Researcher: The target is a DUF1801 domain-containing protein from Alteromonadaceae.

Target sequence: MSELKTRPTDAAVADFIQSVESKRRREDAWLLLKLFKSVTGKDPVMWGQSIIGYGTYTYTLANGKQNQFMRSGFSPRKQNMSVYVGAGMSENPQLLERLGKHKTSKACLYINKLDDIDLSVLEELIRADLAVMEQRYPE

Starting minibinder: QNKKNADKYFPVDSEEDIEAIFVMLLQIVGQEKAKEEVLKYVEESLEARPDATEEQREKLIRVAERFIKEQLQ

Modelled complex:
């Protein structure tokens, strides 16, 4: 009898989201999980203790080392929801003008709550980011 | 008191966060510039956090320095 075909690929991600103290941040994390699944068609993977990532690529450092990292993702944090769409933002700054209330660093997008933003614009930004990443790192 | 600035930086709690910062910078400014900038970004992120003690900042800065030396040299 088989034990055997169950893949707990999402279990660590679900456990992590449940551990997020803020109810609003947990609810927003579940919405982002669904949005990224819709855009990518992929299951999420934990990167470290708090980063939820989608897809993988390999980058090569000048010293010859090769490492893997996620193509995009998000991280529910104490102060904000961090969204990993830096390549998309860099190539498509006009989308940020349509997004709603947010903050940015050079590399990352920060949203306090999803009610502050237009989710359809966020979807456009995620798609744009993944398109840039696919061009840079083709499958 | 300084909570206002924390939202401008990716938070640093672990080595994985430092790697994430490096990789995100790599995609924006290229590998050579990202190597030059990652330590300063980590320092600024830690300085902007109102909840980090000086001991925590010093520890994570040393983790970032080790990451750069061992992984990026």
């Amino acid at each position: 009898m088989s034990e055997l075909k169950t893949r707990p690929t999402d279990a660590a991600v679900a456990d992590f989201i449940q551990s997020v103290e803020s109810k609003r941040r947990r609810e927003d994390a579940w919405l982002l999980l669904k949005l990224f699944k819709s855009v990518t068609g992929k299951d999420p993977v934990m990167w470290g203790q708090s980063i939820i990532g989608y897809g993988t690529y390999t980058y090569t450092l000048a010293n010859g080392k090769q490492n893997q990292f996620m193509r995009s993702g998000f991280s529910p944090r104490k102060q904000n929801m961090s969204v990993y769409v830096g390549a998309g933002m860099s190539e498509n700054p006009q989308l940020l003008e349509r997004l709603g209330k947010h903050k940015t660093s050079k590399a990352c997008l920060y949203i306090n709550k999803l009610d502050d933003i237009d989710l359809s614009v966020l979807e456009e930004l995620i798609r744009a980011d993944l398109a840039v990443m696919e061009q840079r790192y083709p499958e | 008191q300084n909570k206002k600035n924390a939202d401008k930086y990716f938070p640093v709690d672990s080595e994985e966060d430092i790697e994430a910062i490096f990789v995100m910078l790599l995609q924006i400014v290229g590998q050579e510039k990202a190597k030059e900038e990652v330590l300063k970004y980590v320092e600024e992120s830690l300085e902007a956090r109102p909840d980090a003690t000086e001991e925590q900042r010093e520890k994570l800065i040393r983790v970032a320095e080790r990451f750069i030396k061992e992984q990026l040299q």

Modeller: All structures and binding effects here are computational predictions, with no experimental measurements behind them.

Researcher: What does V23M do in the binder's first helix?

Modeller: It is computed to be neutral, so the starting design remains the template. Valine rests against target Y59 and F69. Methionine also reaches L4 and Y57, but a salt bridge between binder D7 and target K103 disappears.

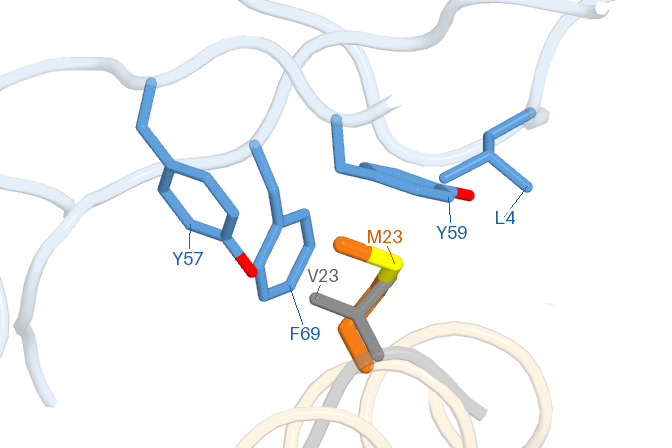
V23M, with the old side chain gray, the new one orange, and target L4, Y57, Y59 and F69 blue. The close-ups each come from a single predicted structure, whose polar contacts are dashed; some don't hold up in repeat predictions, and the text doesn't count them.

Researcher: And V12E, in the loop before that helix?

Modeller: The modelled interface improves, and this variant becomes the template. Valine has no lasting contact and glutamate only grazes target Q49, so the benefit may be indirect: binder E16 gains hydrogen bonds to target S50, and binder Y9 meets target K78.

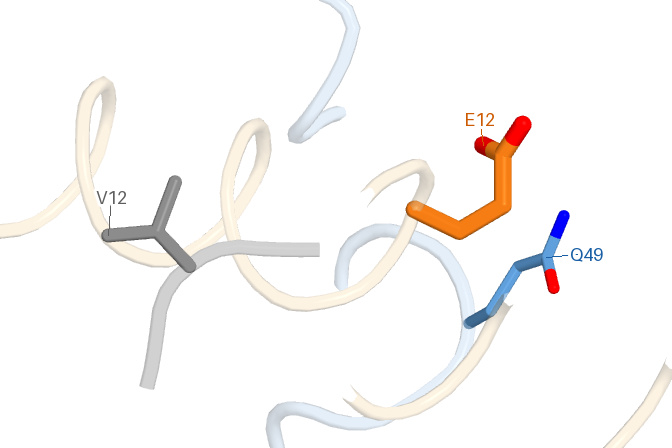
V12E near target Q49, with the old binder laid onto the new pose.

Researcher: What about E16N with M24L, both in the first helix?

Modeller: Predicted binding is about the same, and neither is kept. Asparagine trades glutamate's hydrogen bonds to target Q49 and S50 for faint contacts. Leucine stays against target Y84 and A107 but loses methionine's contact with V85.

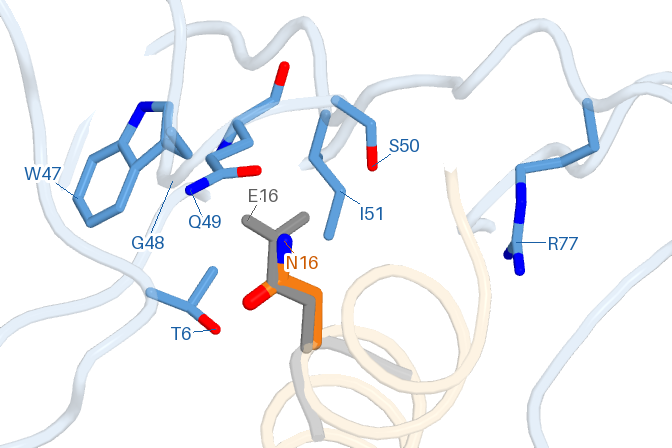
E16N beside target T6, G48, Q49, S50 and I51.

Researcher: Does D13N, in the loop, matter?

Modeller: The modelled interface holds level, and the template stands. The neutral amide gives up a salt bridge to target R77 and merely brushes it, which suggests that this charge pair is dispensable.

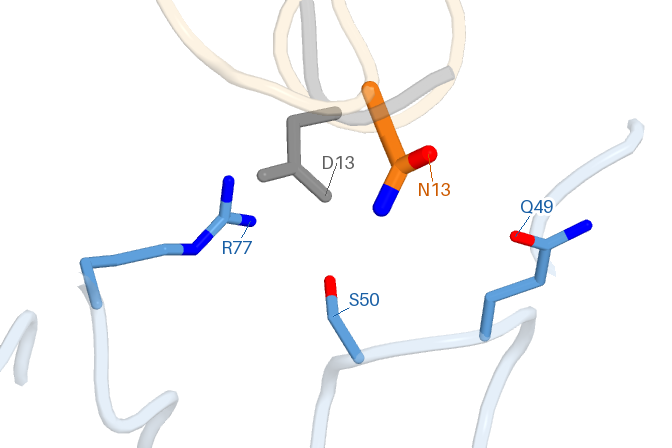
D13N near target Q49, S50 and R77.

Researcher: How does D17E fare in the first helix?

Modeller: This variant is expected to be a stronger binder and becomes the template. Glutamate keeps the salt bridge to target R77, adds a hydrogen bond to S50 and lies against I51, probably thanks to its extra methylene. The binder also shifts, bringing its E16 to target T6 and its V23 to target L4.

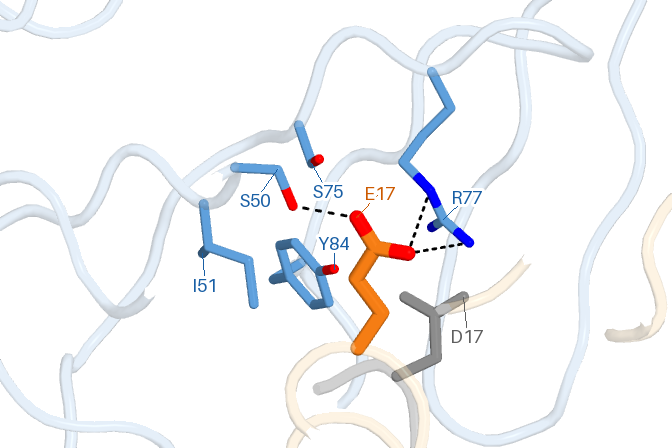
D17E among target S50, I51, R77 and Y84.

Researcher: And shortening its neighbor, with E16D?

Modeller: That is computed to be unfavorable, so E16 stays. Aspartate gains contacts with target S50 and I51 but no longer nestles against K5, T6 and G48. As the pose moves, binder E17 loses its hold on target S50 and I51, so the two acids may compete for that spot.

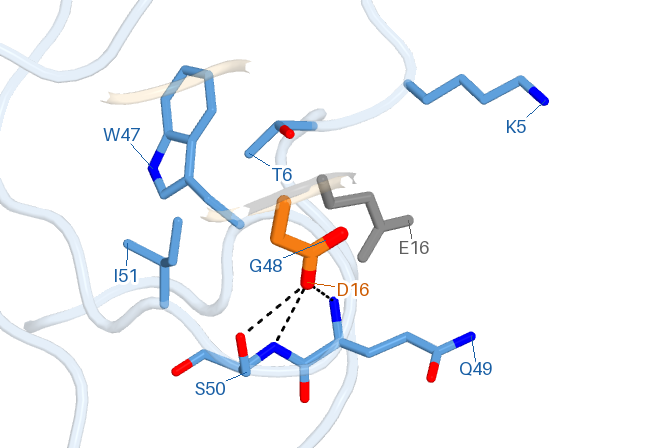
E16D with target K5, T6, G48, S50 and I51.

Researcher: What happens with D13M in the loop?

Modeller: The modelled interface improves, and M13 joins the template. In place of the salt bridge, methionine lies along target R77 and Y110, while binder D7 gains contact with target S105 and a hydrogen bond to Y110. Since asparagine also removes the charge without benefit, the longer nonpolar chain is the likelier cause.

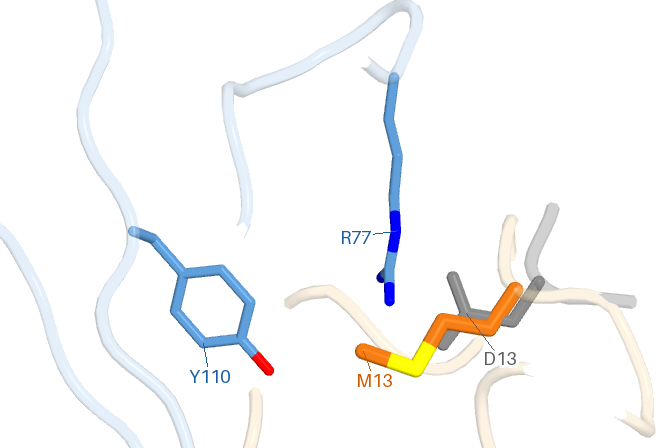
D13M beside target R77 and Y110.

Researcher: What of E15Q together with E19I, in the first helix?

Modeller: The modelled interface deteriorates sharply, and both are rejected. Binder E15 only skims target K5, and glutamine makes no stable contact. Binder E19 hydrogen-bonds to target K5 and T6, which an isoleucine side chain cannot do; it touches target M1 instead, in a shifted pose. That points to E19I, though the pair leaves the blame unresolved.

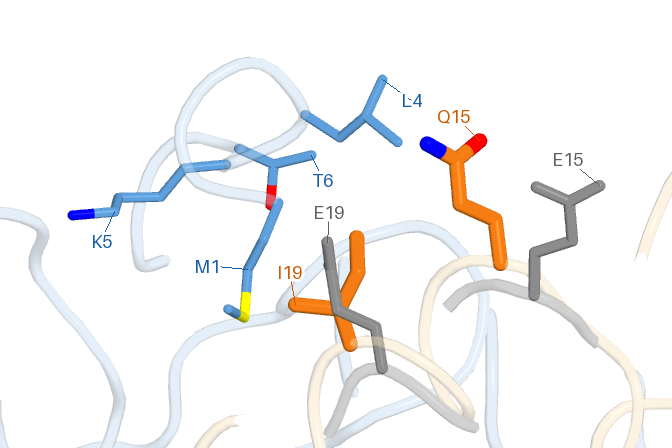
E19I and E15Q near target M1, L4, K5 and T6.

Researcher: And Q27L, further along that helix?

Modeller: It makes little computed difference and is not carried forward. Leucine loses the hydrogen bond to target Y137 but still leans on M133 and Y137, and the backbone bond to target R136 survives.

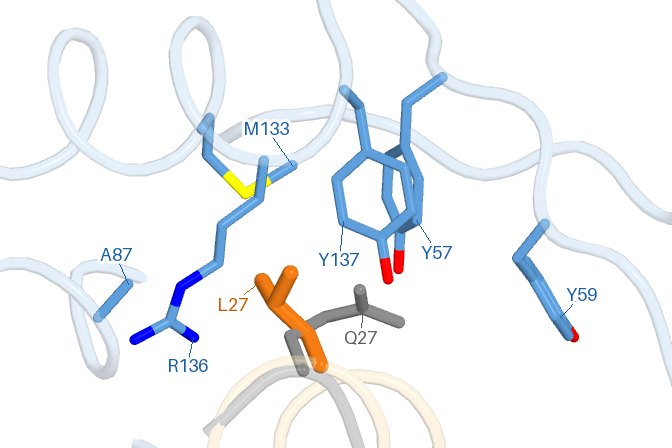
Q27L among target Y57, M133, R136 and Y137.

Researcher: How about E19D, which keeps the charge?

Modeller: The variant is expected to be a weaker binder, so E19 remains. Aspartate holds the backbone of target K5 but loses the hydrogen bonds to T6 and the contact with L4. Charge alone seems insufficient without glutamate's reach.

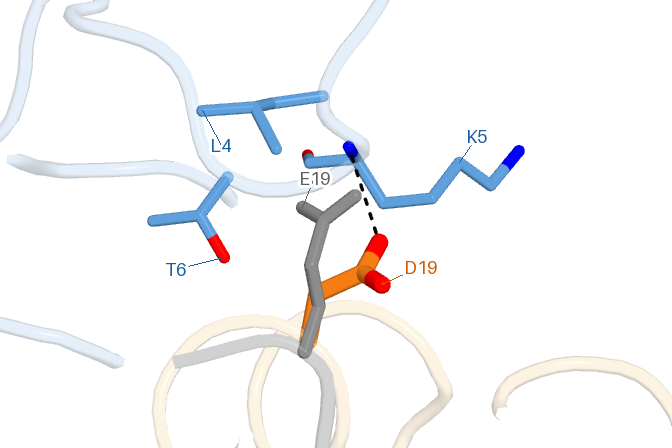
E19D beside target L4, K5 and T6.

Researcher: And the same shortening in the loop, E12D?

Modeller: The computed effect is neutral, leaving the template as it is. Either acid sits against target Q79, so length appears unimportant here.

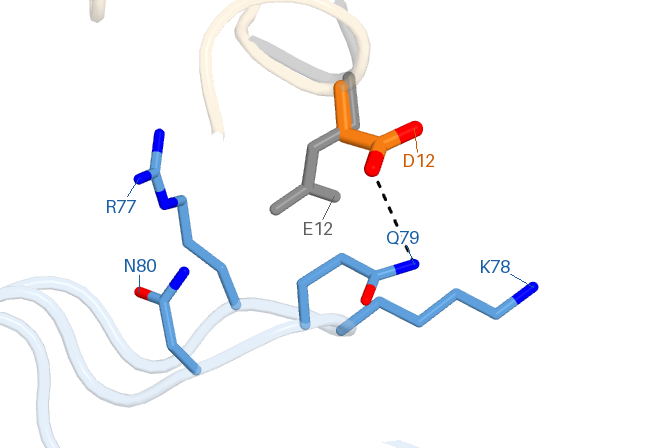
E12D near target R77, K78, Q79 and N80.

Researcher: What does M24L do alone?

Modeller: Expected binding hardly changes, and methionine stays. Leucine adds target F69 and A107 to the existing Y84 contact, but touching more residues brings no evident advantage.

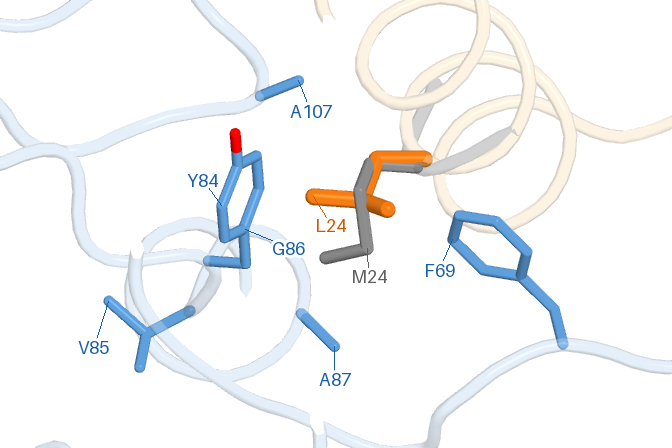
M24L with target F69, Y84 and A107.

Researcher: What about reversing the loop charge with E12K?

Modeller: The modelled interface is about as good, and the template keeps E12. Lysine still meets target Q79 and adds a backbone hydrogen bond to target R77. The earlier gain at this position therefore probably does not depend on negative charge.

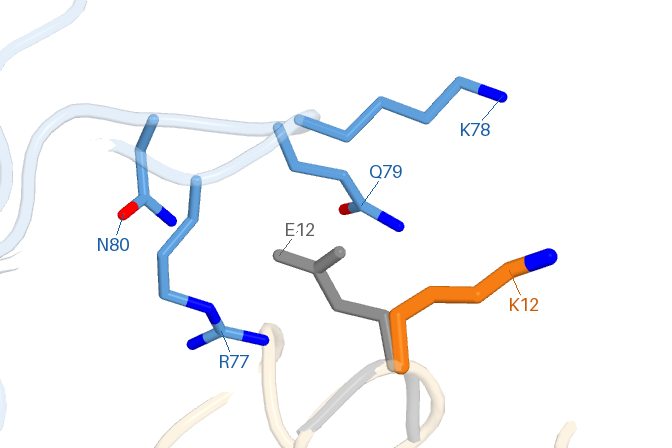
E12K near target R77, K78, Q79 and N80.

Researcher: And a polar replacement in the helix, M24N?

Modeller: It is computed to be neutral too, and is set aside. Asparagine only grazes target F69, Y84 and A107, so methionine's firmer contact with Y84 apparently contributes little.

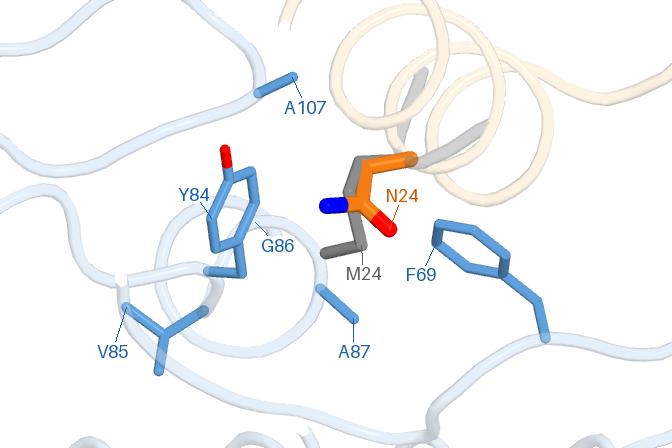
M24N beside target F69, Y84 and A107.

Researcher: How do M24R and L26K behave together in that helix?

Modeller: Predicted binding stays level, and neither enters the template. Arginine forms a salt bridge with target D129 and hydrogen bonds to the backbone of R71 and Y84. Lysine, however, loosens leucine's contact with target Y59, which binder V23 also loses. Gains and losses may cancel.

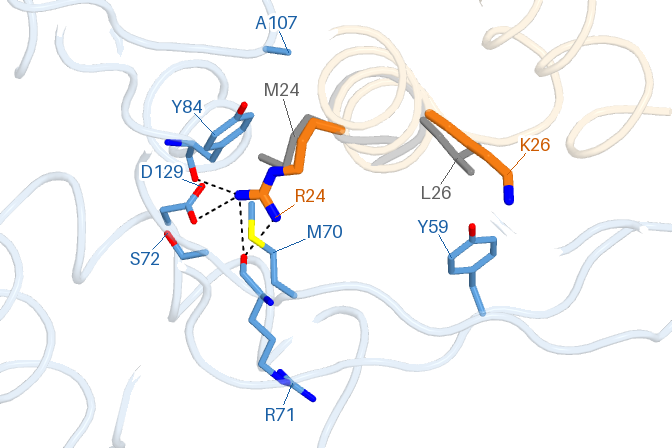
M24R and L26K among target Y59, R71, Y84 and D129.

Researcher: And M24S with Q27R?

Modeller: The pair is computed to be favorable and becomes the template. Serine makes only light contact around target Y84. Arginine loses glutamine's bond to target Y137 but keeps Y57, M133 and R136 as partners, adding hydrogen bonds to Y57 and the backbone of M70 and R71. Its guanidinium suits backbone carbonyls, and the small serine may leave it room, but neither replacement is tested alone.

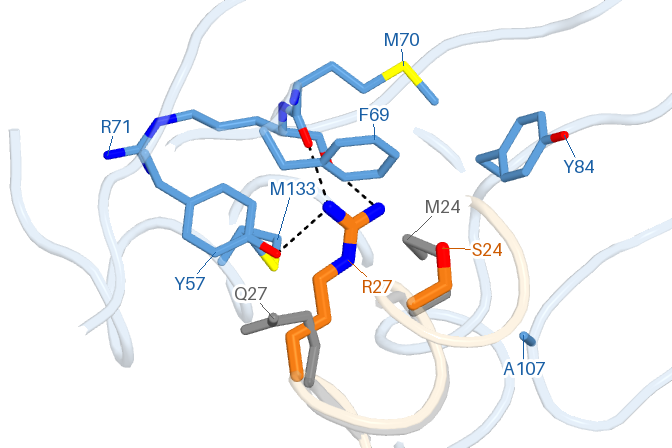
Q27R and M24S with target Y57, M70, R71, Y84 and M133.

Researcher: What does E17L do?

Modeller: This variant is expected to be a much weaker binder and is dropped. Leucine can form neither the salt bridge to target R77 nor the hydrogen bond to S50, and scarcely reaches R77 and Y84. Binder K4 and D7 also lose hydrogen bonds to target K106 and Y110, respectively.

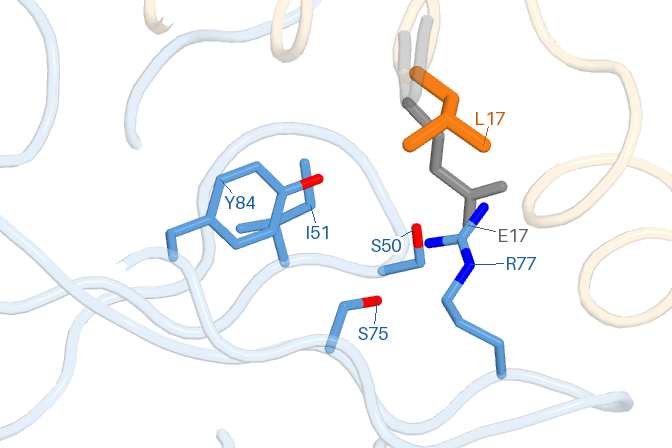
E17L among target S50, I51, R77 and Y84.

Researcher: And E17Y?

Modeller: The modelled interface deteriorates greatly, so E17 stays. Tyrosine lies against target R77 and hydrogen-bonds to Y110, but glutamate's salt bridge and S50 bond are gone, along with the same bonds from binder K4 and D7. Taken together, the replacements here suggest a need for a carboxylate with enough reach.

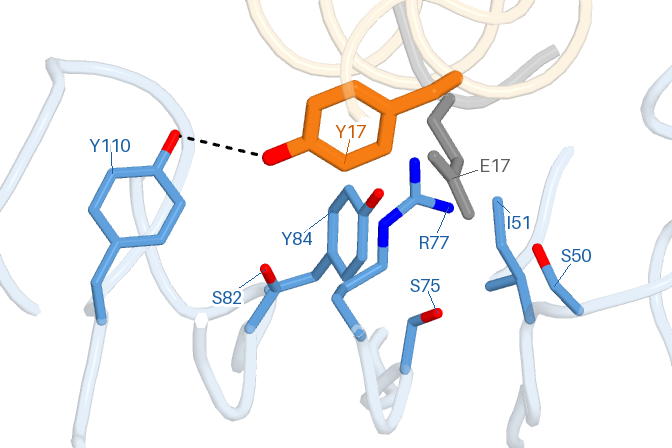
E17Y among target S50, R77, Y84 and Y110.

Researcher: Which design is best overall?

Modeller: The template carrying V12E, D13M, D17E, M24S and Q27R. It is expected to be a far stronger binder than the start, and its interface is predicted with confidence.

Final sequence: QNKKNADKYFPEMSEEEIEAIFVSLLRIVGQEKAKEEVLKYVEESLEARPDATEEQREKLIRVAERFIKEQLQ

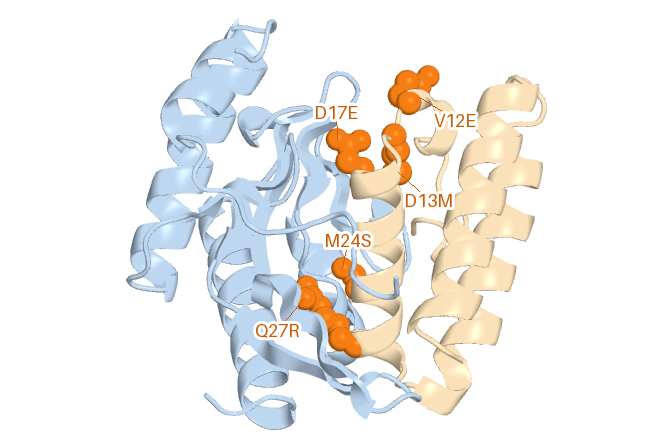
The final complex, with the target pale blue, the binder pale orange and side chains that differ from the start as orange spheres.

Researcher: What does this target want from a binder?

Modeller: The predictions favor a first helix anchored by glutamates: binder E17 for target R77 and S50, and binder E16 and E19 for the stretch around target K5 and T6. Nonpolar binder A20, I21, V23, L25, L26 and I28 cover the surface around target Y59, F69, Y84 and A107, though most are untested. Arginine at binder position 27, paired with serine at 24, is favored for reaching the target backbone.

In the binder's loop, position 12 accepts either charge. Methionine is preferred at 13, although it is not among the final model's steady contacts. The predictions argue against aspartate at binder positions 16, 17 or 19, against leucine or tyrosine at 17, and probably against a nonpolar side chain at 19.